Reshaping a minibinder against a Bacteroidales MmcQ/YjbR protein

The site considered here poses a problem of mixed chemistry. Aromatic side chains on the target's strands and loops offer greasy surface to cover, but lysines and other polar groups lie among them. A binder has to exclude water from the rings without leaving a buried charge short of a partner. The target is a predicted DNA-binding protein of the MmcQ/YjbR family from Bacteroidales, and the sequence used may be just one domain of it.

Target sequence: MNIEDYREYCLSLGEDIEEKLPFQKFKNGEGVLVFYVMGHMFSFFDCNDFSVISLKCQPERIEDLKAQYECIGNPYNESPKHWIGINPLTAPDDLLKELTRNSFEIVKIKYASKREQKQTRLDSAEREHIQPKVKYTKTKKI

Starting binder, 76 residues: QSLEEILAFLKTEEGKDPKKRKEKVKEIRKILADENSPLGKKFKKLFPDAHEFIHDGGAMGEEATIQAAEEFLASQ

In silico complex, binder last:
């Protein structure tokens, strides 16, 4: 999926989606585009290197997704616990859309539930123990 | 340990060891993400997007975390 089609997909997920370049002041952050729902991030990537999209994911799914899909790895940064990276150029479009919507829903449900005093159990994913067999590459971007 | 002391340690030869660097960067993230401390609240106000990356499980990498800490201290 190209960058323009991916942006349009992200914006189509809801009515309250913000798109920002919040790291322009940081070294190597100038092209990092971030999508927000409920004021919180659900997808981000570097416009200057559109080879990994970082998405929030349930921690219990991460190892299996990385094992099943070559296009799925670490996020753009070294944060394996709640995030995955997916290559938009090699991933099947339906997989990319599904995981992007999954990230959007995780974030939306988490912050919407505070308003209604009802919690989804996705909050437990933020505290799990992790078995991090994560392959880092040292990236000096952001 | 203070943020200043951690950043000073990272400039030493011992602080360049990858294992010790990783441990100290985790301490930086903990300090900056602590919404209950005066320092963490101030960081969140000045650098809200960097705070979001750090608070949400360390989405910000080692180099970016150090840069955010340095710029935050310089803004004090």
């Amino acid at each position: 999926m190209n960058i323009e089609d991916y942006r349009e997909y992200c914006l189509s997920l809801g009515e309250d989606i913000e798109e920002k370049l919040p790291f322009q002041k940081f070294k190597n952050g100038e092209g990092v585009l971030v999508f927000y729902v409920m004021g919180h991030m659900f997808s981000f990537f570097d416009c200057n290197d559109f080879s990994v999209i970082s998405l929030k994911c349930q921690p219990e799914r991460i190892e299996d997704l990385k094992a099943q899909y070559e296009c799925i790895g670490n996020p753009y940064n070294e944060s394996p616990k709640h995030w995955i990276g997916i290559n938009p150029l090699t991933a099947p479009d339906d997989l990319l859309k599904e995981l992007t919507r999954n990230s959007f829903e995780i974030v939306k449900i988490k912050y919407a539930s505070k308003r209604e005093q009802k919690q989804t159990r996705l909050d437990s994913a933020e505290r799990e123990h992790i078995q991090p067999k994560v392959k880092y590459t040292k990236t000096k971007k952001i | 340990q203070s943020l200043e002391e951690i950043l000073a340690f990272l400039k030493t030869e011992e602080g360049k060891d990858p294992k010790k660097r990783k441990e100290k960067v985790k301490e930086i993230r903990k300090i900056l993400a602590d919404e209950n401390s005066p320092l963490g609240k101030k960081f969140k106000k000045l650098f809200p997007d960097a705070h979001e990356f750090i608070h949400d499980g360390g989405a910000m990498g080692e180099e970016a975390t150090i840069q955010a800490a340095e710029e935050f201290l310089a803004s004090q």

Every structure and every effect on binding described here is computed, and none is measured.

At the start, the binder's fourth helix supplies much of the interface. Its Asp49 pairs with target Lys20 and hydrogen-bonds to target Tyr36, its Phe53 rests on target Phe23, Met41 and Phe44, and its Asp56 engages target Lys56 and Trp83. After a short loop, the fifth helix lays Gln67 and Ala68 against target Phe26. All mutations are in the binder, and each mutant is made from and compared with the running best, initially this design.

Mutant 1. Isoleucine in place of Arg29, valine in place of Asp49, glutamate in place of Asp56 and asparagine in place of Gln67 are together likely a large setback. No reliable bound structure emerges. Valine cannot make the polar bonds of Asp49, and the changes at 56 and 67 alter the reach of groups that bond to target Lys56, Trp83 and the Lys27 backbone. Any of these could be responsible, and the starting design stays.

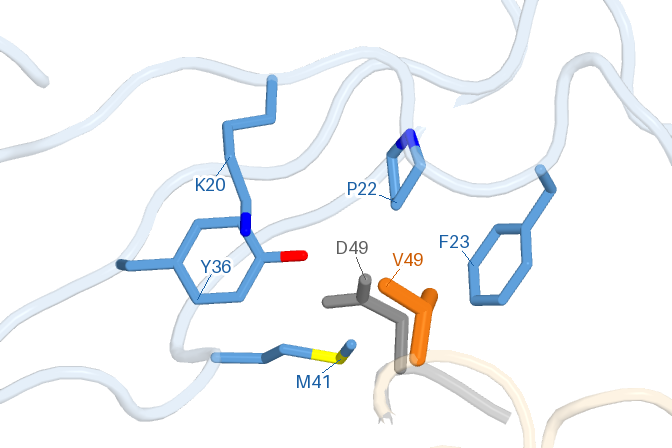
Valine in place of Asp49 near target Lys20, Phe23 and Tyr36, laid onto the earlier pose, with the old side chain gray, the new one orange and target residues blue. Throughout, dashed lines are the polar contacts of just the one model drawn; only those that persist from model to model count as bonds in the text.

Mutant 2. With aspartate in place of Ala64, predicted binding is about the same. This fifth-helix alanine has no lasting partner, whereas aspartate lies against target Phe26 and Asn28 and hydrogen-bonds to the Asn28 backbone. The new contacts may only repay the cost of stripping water from a carboxylate. The mutation is not kept.

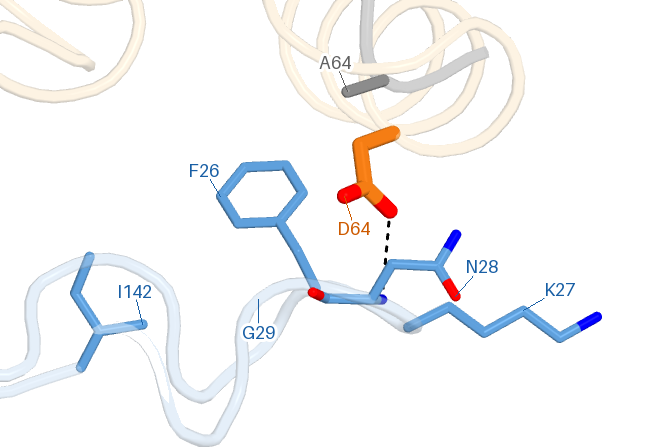
Aspartate in place of Ala64, beside target Phe26, Lys27 and Asn28.

Mutant 3. The computed verdict on valine in place of Gly57 is beneficial. Glycine, at the end of the fourth helix, only grazes target Ser79. Valine nestles against target Phe44 and Trp83, and its backbone bonds to target Asn77. Covering these rings plausibly outweighs the lost hydrogen bond between binder Gln67 and the target's Lys27 backbone. This becomes the running best.

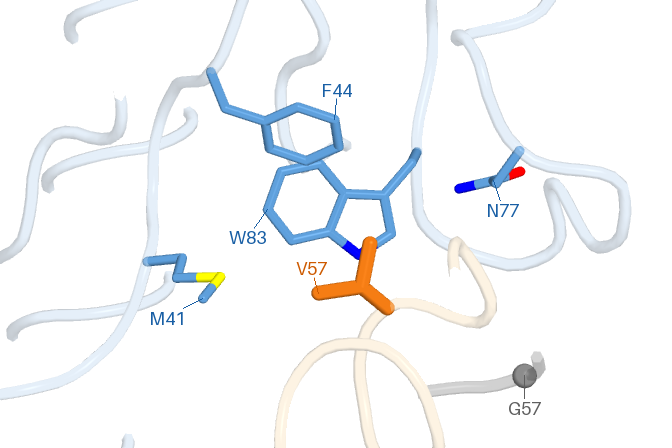
Valine in place of Gly57 near target Phe44, Asn77 and Trp83, with the old binder laid onto the new pose.

Mutant 4. Glutamate in place of Asp49, glutamate in place of Ala50 and lysine in place of Met60 are likely a major setback. The complex cannot be modelled with confidence. All three original residues lie by target Phe23, and Asp49 also bonds to target Tyr36. Lengthening that acid while adding charges around the ring may be too much, but the effects cannot be separated. None is kept.

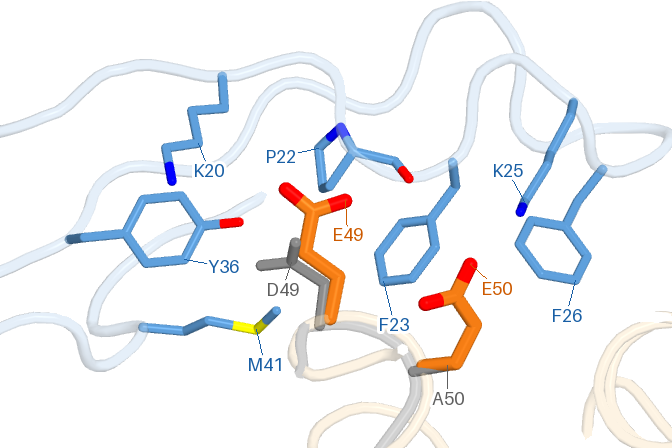
Glutamates in place of Asp49 and Ala50 near target Phe23, Lys25 and Tyr36, laid onto the earlier pose.

Mutant 5. With aspartate in place of Ala64, now alongside Val57, binding is predicted to be stronger. Alanine just brushes target Phe26, while aspartate contacts both Phe26 and Asn28. Binder Val57 and Ala59 also gain contacts with target Tyr76, and binder Met60 settles on target Phe23. The same mutation makes little difference in mutant 2, so its value seems to depend on how the rest of the binder sits. It joins the running best.

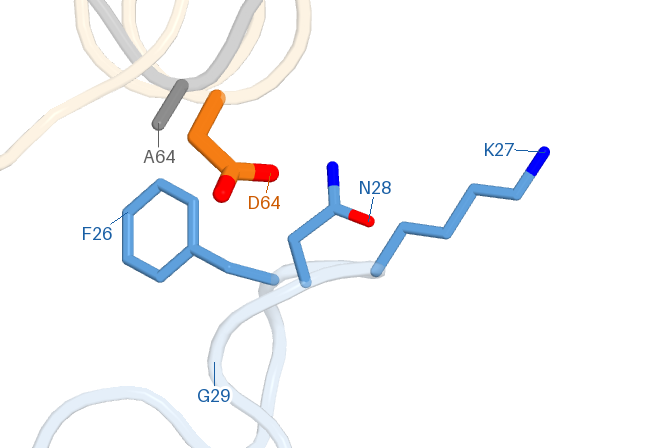
Aspartate in place of Ala64, with target Phe26, Lys27, Asn28 and Gly29.

Mutant 6. The modelled effect of glutamine in place of Gly61 is inconsequential. This loop position, previously without a partner, now reaches target Asn28. Binder Gly58 and Asp64 gain hydrogen bonds, but binder Val57 and Ala59 give up contacts with target Tyr76. It looks like an even trade, and glycine stays.

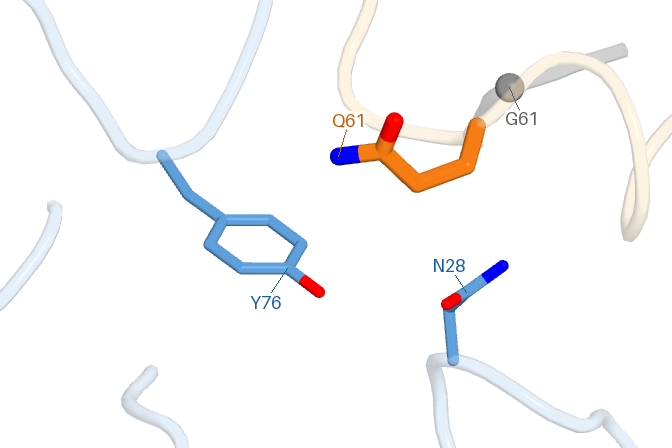
Glutamine in place of Gly61, near target Asn28 and Tyr76.

Mutant 7. Phenylalanine in place of His55 is likely a setback. Neither ring makes steady contact with the target from this fourth-helix position, so the added hydrophobicity has nothing there to cover. The backbone bond from binder Val57 to target Tyr76 disappears, but the contacts offer little further explanation. Histidine stays.

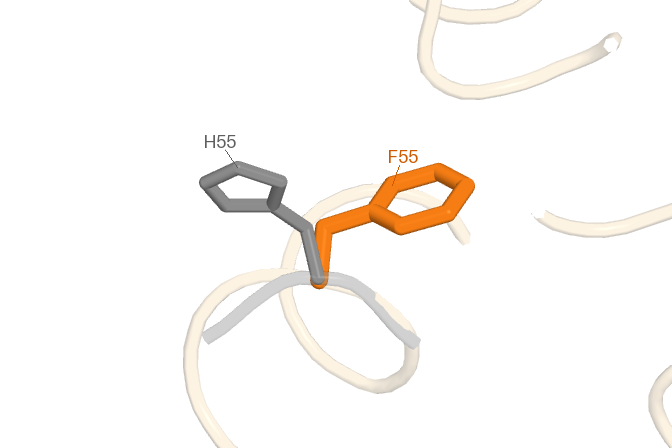
Phenylalanine in place of His55, with no target residue close enough to draw.

Mutant 8. With leucine in place of Ala68, predicted binding is much weaker. Both residues press on target Phe26 from the fifth helix, so leucine finds no new partner. Meanwhile binder Asp49 loses target Met41, and binder Val57 and Ala59 lose contacts with target Tyr76. These distant losses suggest that the extra bulk props the binder away from a close fit. Alanine stays.

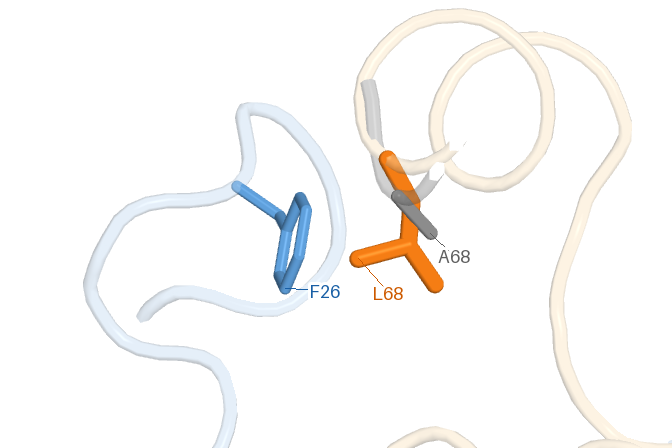
Leucine in place of Ala68, against target Phe26.

Mutant 9. The computed verdict on leucine in place of Glu71 is detrimental. Glutamate, farther along the fifth helix, lightly touches target Lys25, whereas leucine leans on target Phe26. A new hydrophobic contact looks attractive, but it may be worth less than a negative charge near the lysine. Glutamate stays.

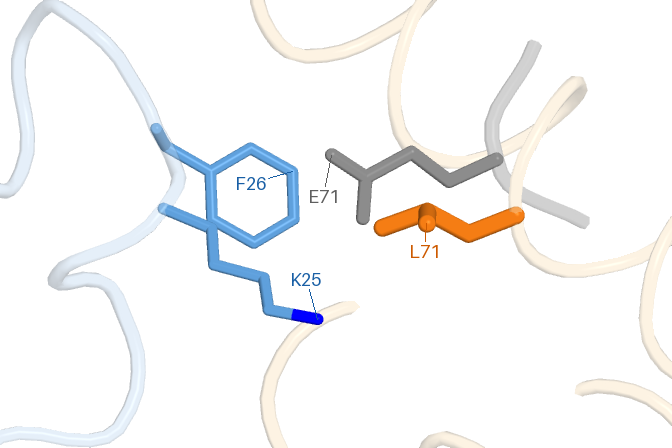
Leucine in place of Glu71, near target Lys25 and Phe26.

Mutant 10. Phenylalanines in place of Asp56 and Gly58, isoleucine in place of Asp64 and tyrosine in place of Gln67 are likely a large setback. Each finds aromatic partners on the target: Phe44 and Trp83 for position 56, Tyr76 for 58, Phe23 for 64 and Phe26 for 67. Yet the binder shifts, its Val57 leaves target Phe44, and position 67 loses its hydrogen bond to the target's Lys25 backbone. The combined bulk seems to displace existing contacts. All four are dropped.

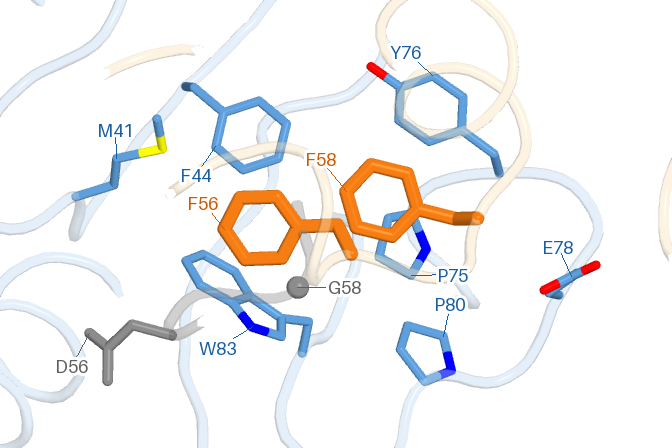
Phenylalanines in place of Asp56 and Gly58 near target Phe44, Tyr76 and Trp83, with the old binder laid onto the new pose.

Mutant 11. With isoleucine in place of Val57, lysine in place of Glu63, glutamate in place of Asp64 and tyrosine in place of Gln67, binding is expected to be far weaker. No trustworthy pose is found. Glu63 forms a salt bridge with target Lys27, so reversing its charge could cause repulsion. The other mutations enlarge residues already touching the target, however, and the blame cannot be assigned. The running best is unchanged.

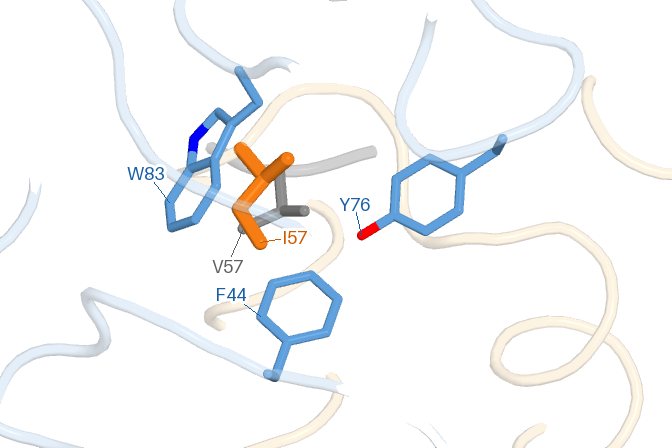
Isoleucine in place of Val57, by target Phe44, Tyr76 and Trp83.

Mutant 12. The modelled effect of tyrosine in place of Val57 is detrimental. Tyrosine still meets target Phe44 and Trp83, but loses valine's packing and backbone bond with target Tyr76, and binder Ala59 loses that ring too. Read with mutant 3, this suggests a space that rewards a compact side chain and accommodates a large ring less well. Valine stays.

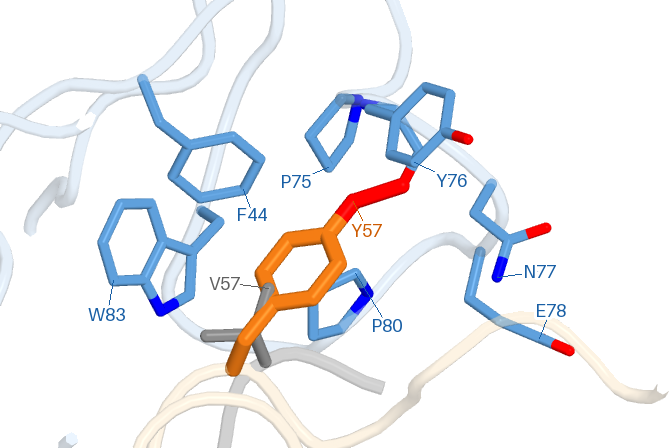
Tyrosine in place of Val57, among target Phe44, Pro75, Tyr76 and Trp83.

Mutant 13. Phenylalanine in place of Met60, glutamine in place of Gly61 and leucine in place of Ile66 are likely a wash. Methionine contacts target Phe23, while phenylalanine spans Phe23 and Phe26. Gln61 reaches target Asn28 and Asn77, and position 66 remains out of contact. As in mutant 6, gains in hydrogen bonding come with lost contacts to target Tyr76, and the two may cancel. The set is not kept.

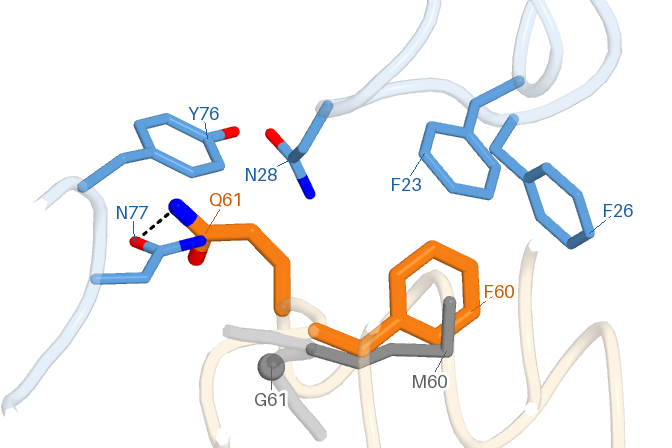
Phenylalanine in place of Met60 and glutamine in place of Gly61, near target Phe23, Phe26, Asn28 and Asn77.

Mutant 14. With glutamate in place of Ala50, threonine in place of Val57 and phenylalanine in place of Met60, predicted binding is stronger. Where alanine only skims target Phe23, glutamate lies along target Phe23 and Phe26 and forms a salt bridge with target Lys25. Phe60 covers the same two rings. Threonine, shaped much like valine, keeps target Phe44 and Trp83 but loses Tyr76. No single mutation can be credited, though Glu50, also present in mutant 4, is evidently tolerated in this setting. All three enter the running best.

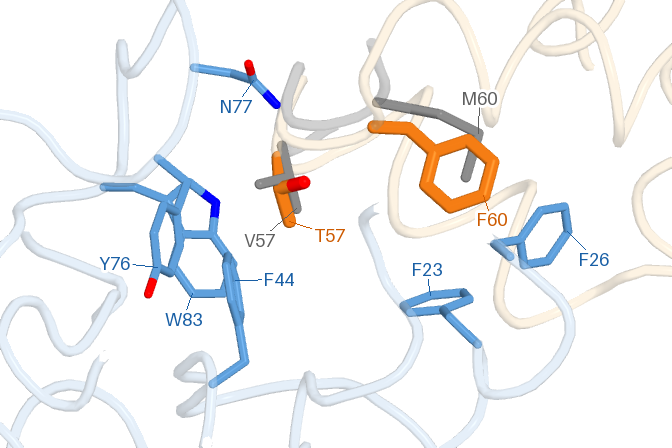
Threonine in place of Val57 and phenylalanine in place of Met60, with target Phe23, Phe26, Phe44 and Trp83.

Mutant 15. The computed verdict on lysine in place of Gly58 is neutral. This loop glycine grazes target Asn77 and Glu78, and lysine rests against Glu78 without forming a salt bridge. Binder Asp49 and Phe53 gain packing, while binder Glu52 loses its hydrogen bonds to target His40 and the Met41 backbone. The changes appear to balance, and the mutation is not kept.

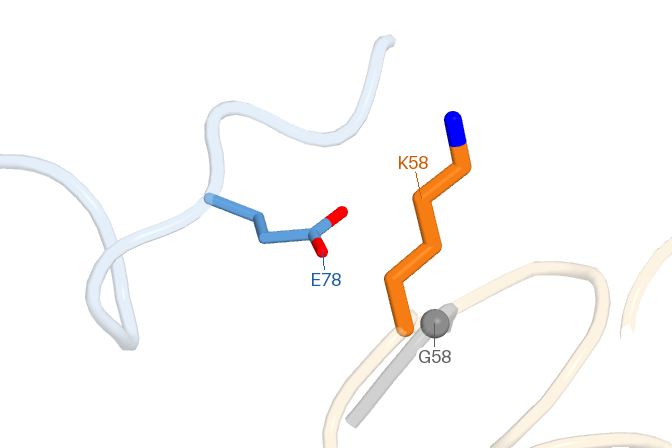
Lysine in place of Gly58, beside target Glu78.

Mutant 16. Glycine in place of Phe53, glutamine in place of Glu63 and lysine in place of Gln67 are likely a severe setback. Glycine gives up nearly all the packing on target Phe23, Met41 and Phe44, and can also destabilize a helix. Gln63 loses the salt bridge to target Lys27, while Lys67 preserves glutamine's contacts. An emptied hydrophobic centre is a plausible cause, though it is not tested alone. The set is discarded.

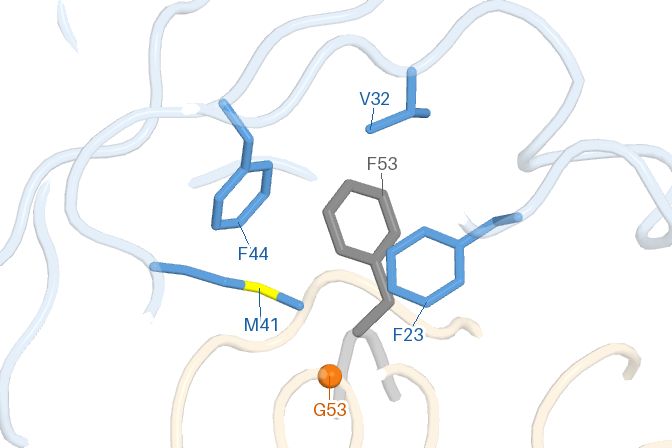
Glycine in place of Phe53, facing target Phe23, Val32, Met41 and Phe44.

Mutant 17. With phenylalanine in place of Gln67, predicted binding is essentially unchanged. The ring lies against target Lys25 and Phe26, but cannot make glutamine's hydrogen bond to the Lys25 backbone. The salt bridge from binder Glu50 to that lysine also goes. Added packing seems to offset the polar losses, and glutamine stays.

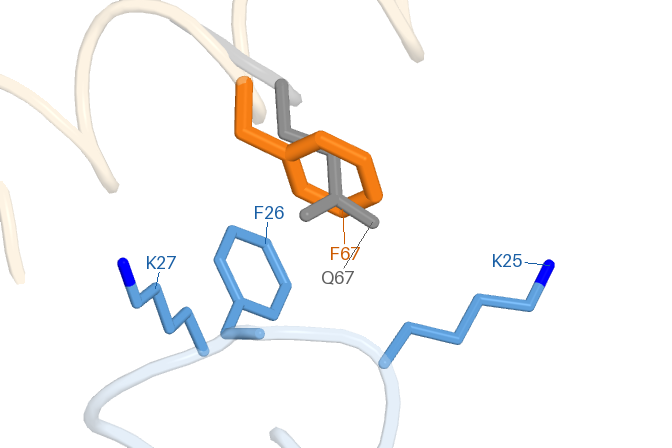
Phenylalanine in place of Gln67, near target Lys25, Phe26 and Lys27.

Mutant 18. The modelled effect of isoleucine in place of Val25, methionine in place of Phe53, valine in place of Thr57 and lysine in place of Gly58 is beneficial. Position 25, in the second helix, remains off the interface. Met53 keeps target Phe23 and Phe44 while releasing Met41. Val57 adds target Pro75 to Phe44 and Trp83, Lys58 meets target Glu78, and binder Ala59 regains target Tyr76. Flexible methionine and nonpolar valine may fit well side by side, but the gain belongs to the set, and Lys58 alone does little in mutant 15. This becomes the running best.

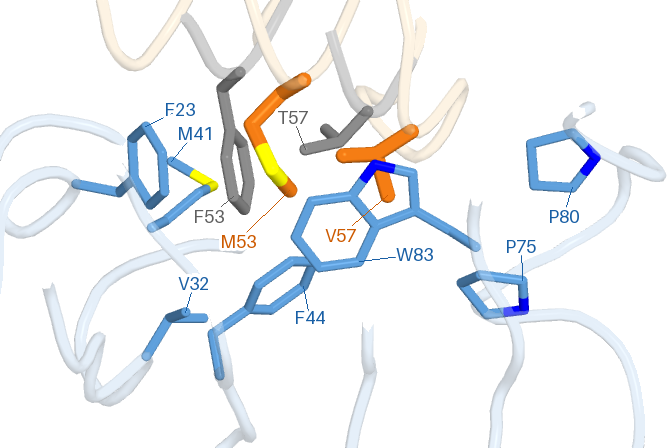
Valine in place of Thr57 and methionine in place of Phe53, among target Phe23, Phe44, Pro75 and Trp83.

Mutant 19. Asparagine in place of Asp56 is likely a large setback. In the running best, this aspartate forms a salt bridge with target Lys56 and hydrogen-bonds to target His82 and Trp83. Asparagine, similar in size but neutral, contacts target Tyr76 and Asn77 instead. The binder shifts, and its Val57 leaves target Phe44 and Pro75. The charged group therefore appears to hold the helix in position, and aspartate stays.

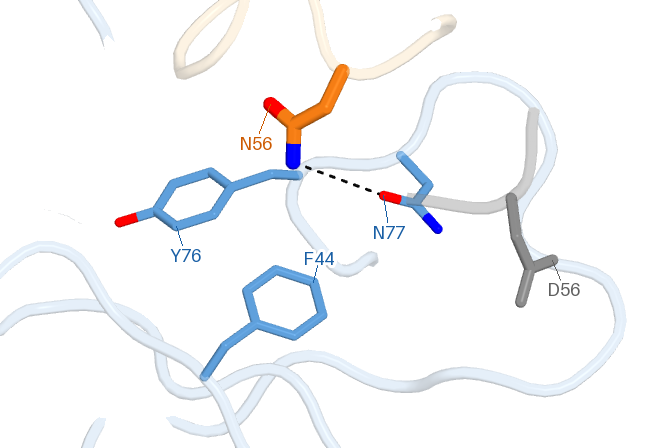
Asparagine in place of Asp56 near target Phe44, Tyr76 and Asn77, with the old binder laid onto the new pose.

The overall best is mutant 18, which has a confidently modelled interface and is predicted to bind far better than the start. It differs from the start in carrying Ile25, Glu50, Met53, Val57, Lys58, Phe60 and Asp64.

Final binder: QSLEEILAFLKTEEGKDPKKRKEKIKEIRKILADENSPLGKKFKKLFPDEHEMIHDVKAFGEEDTIQAAEEFLASQ

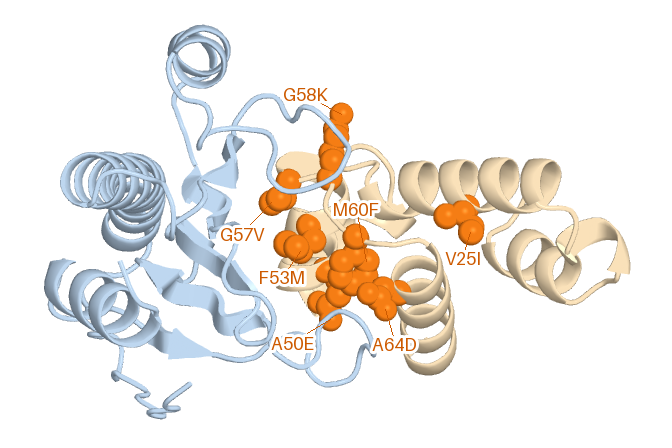
The whole final complex, with the target pale blue, the binder pale orange and the side chains that differ from the start as orange spheres.

The predictions favor a fitted hydrophobic centre held by well-placed acids. Binder position 53 suits methionine or phenylalanine against target Phe23 and Phe44, and position 57 suits a compact branched residue such as valine against target Phe44 and Trp83. The target's Phe23 and Phe26 accept phenylalanine at 60, with aspartate at 64 and a small alanine at 68 also against Phe26. Among the acids, the clearest case is binder Asp56, facing target Lys56, His82 and Trp83. Binder Asp49 bonds to target Tyr36, and binder Glu50 and Glu71 pair with target Lys25, although the contributions of Asp49 and Glu50 are never isolated. Binder positions 58, 61 and 67 appear more permissive.

The predictions argue against neutralizing binder Asp56, replacing Glu71 with leucine, enlarging Ala68, or putting a large ring at 57. With less certainty, since these changes come in groups, they also discourage emptying position 53, altering Asp49, removing the acid at 63 and adding several bulky residues at once. On this target, a new contact is expected to help mainly when it leaves the existing fit intact.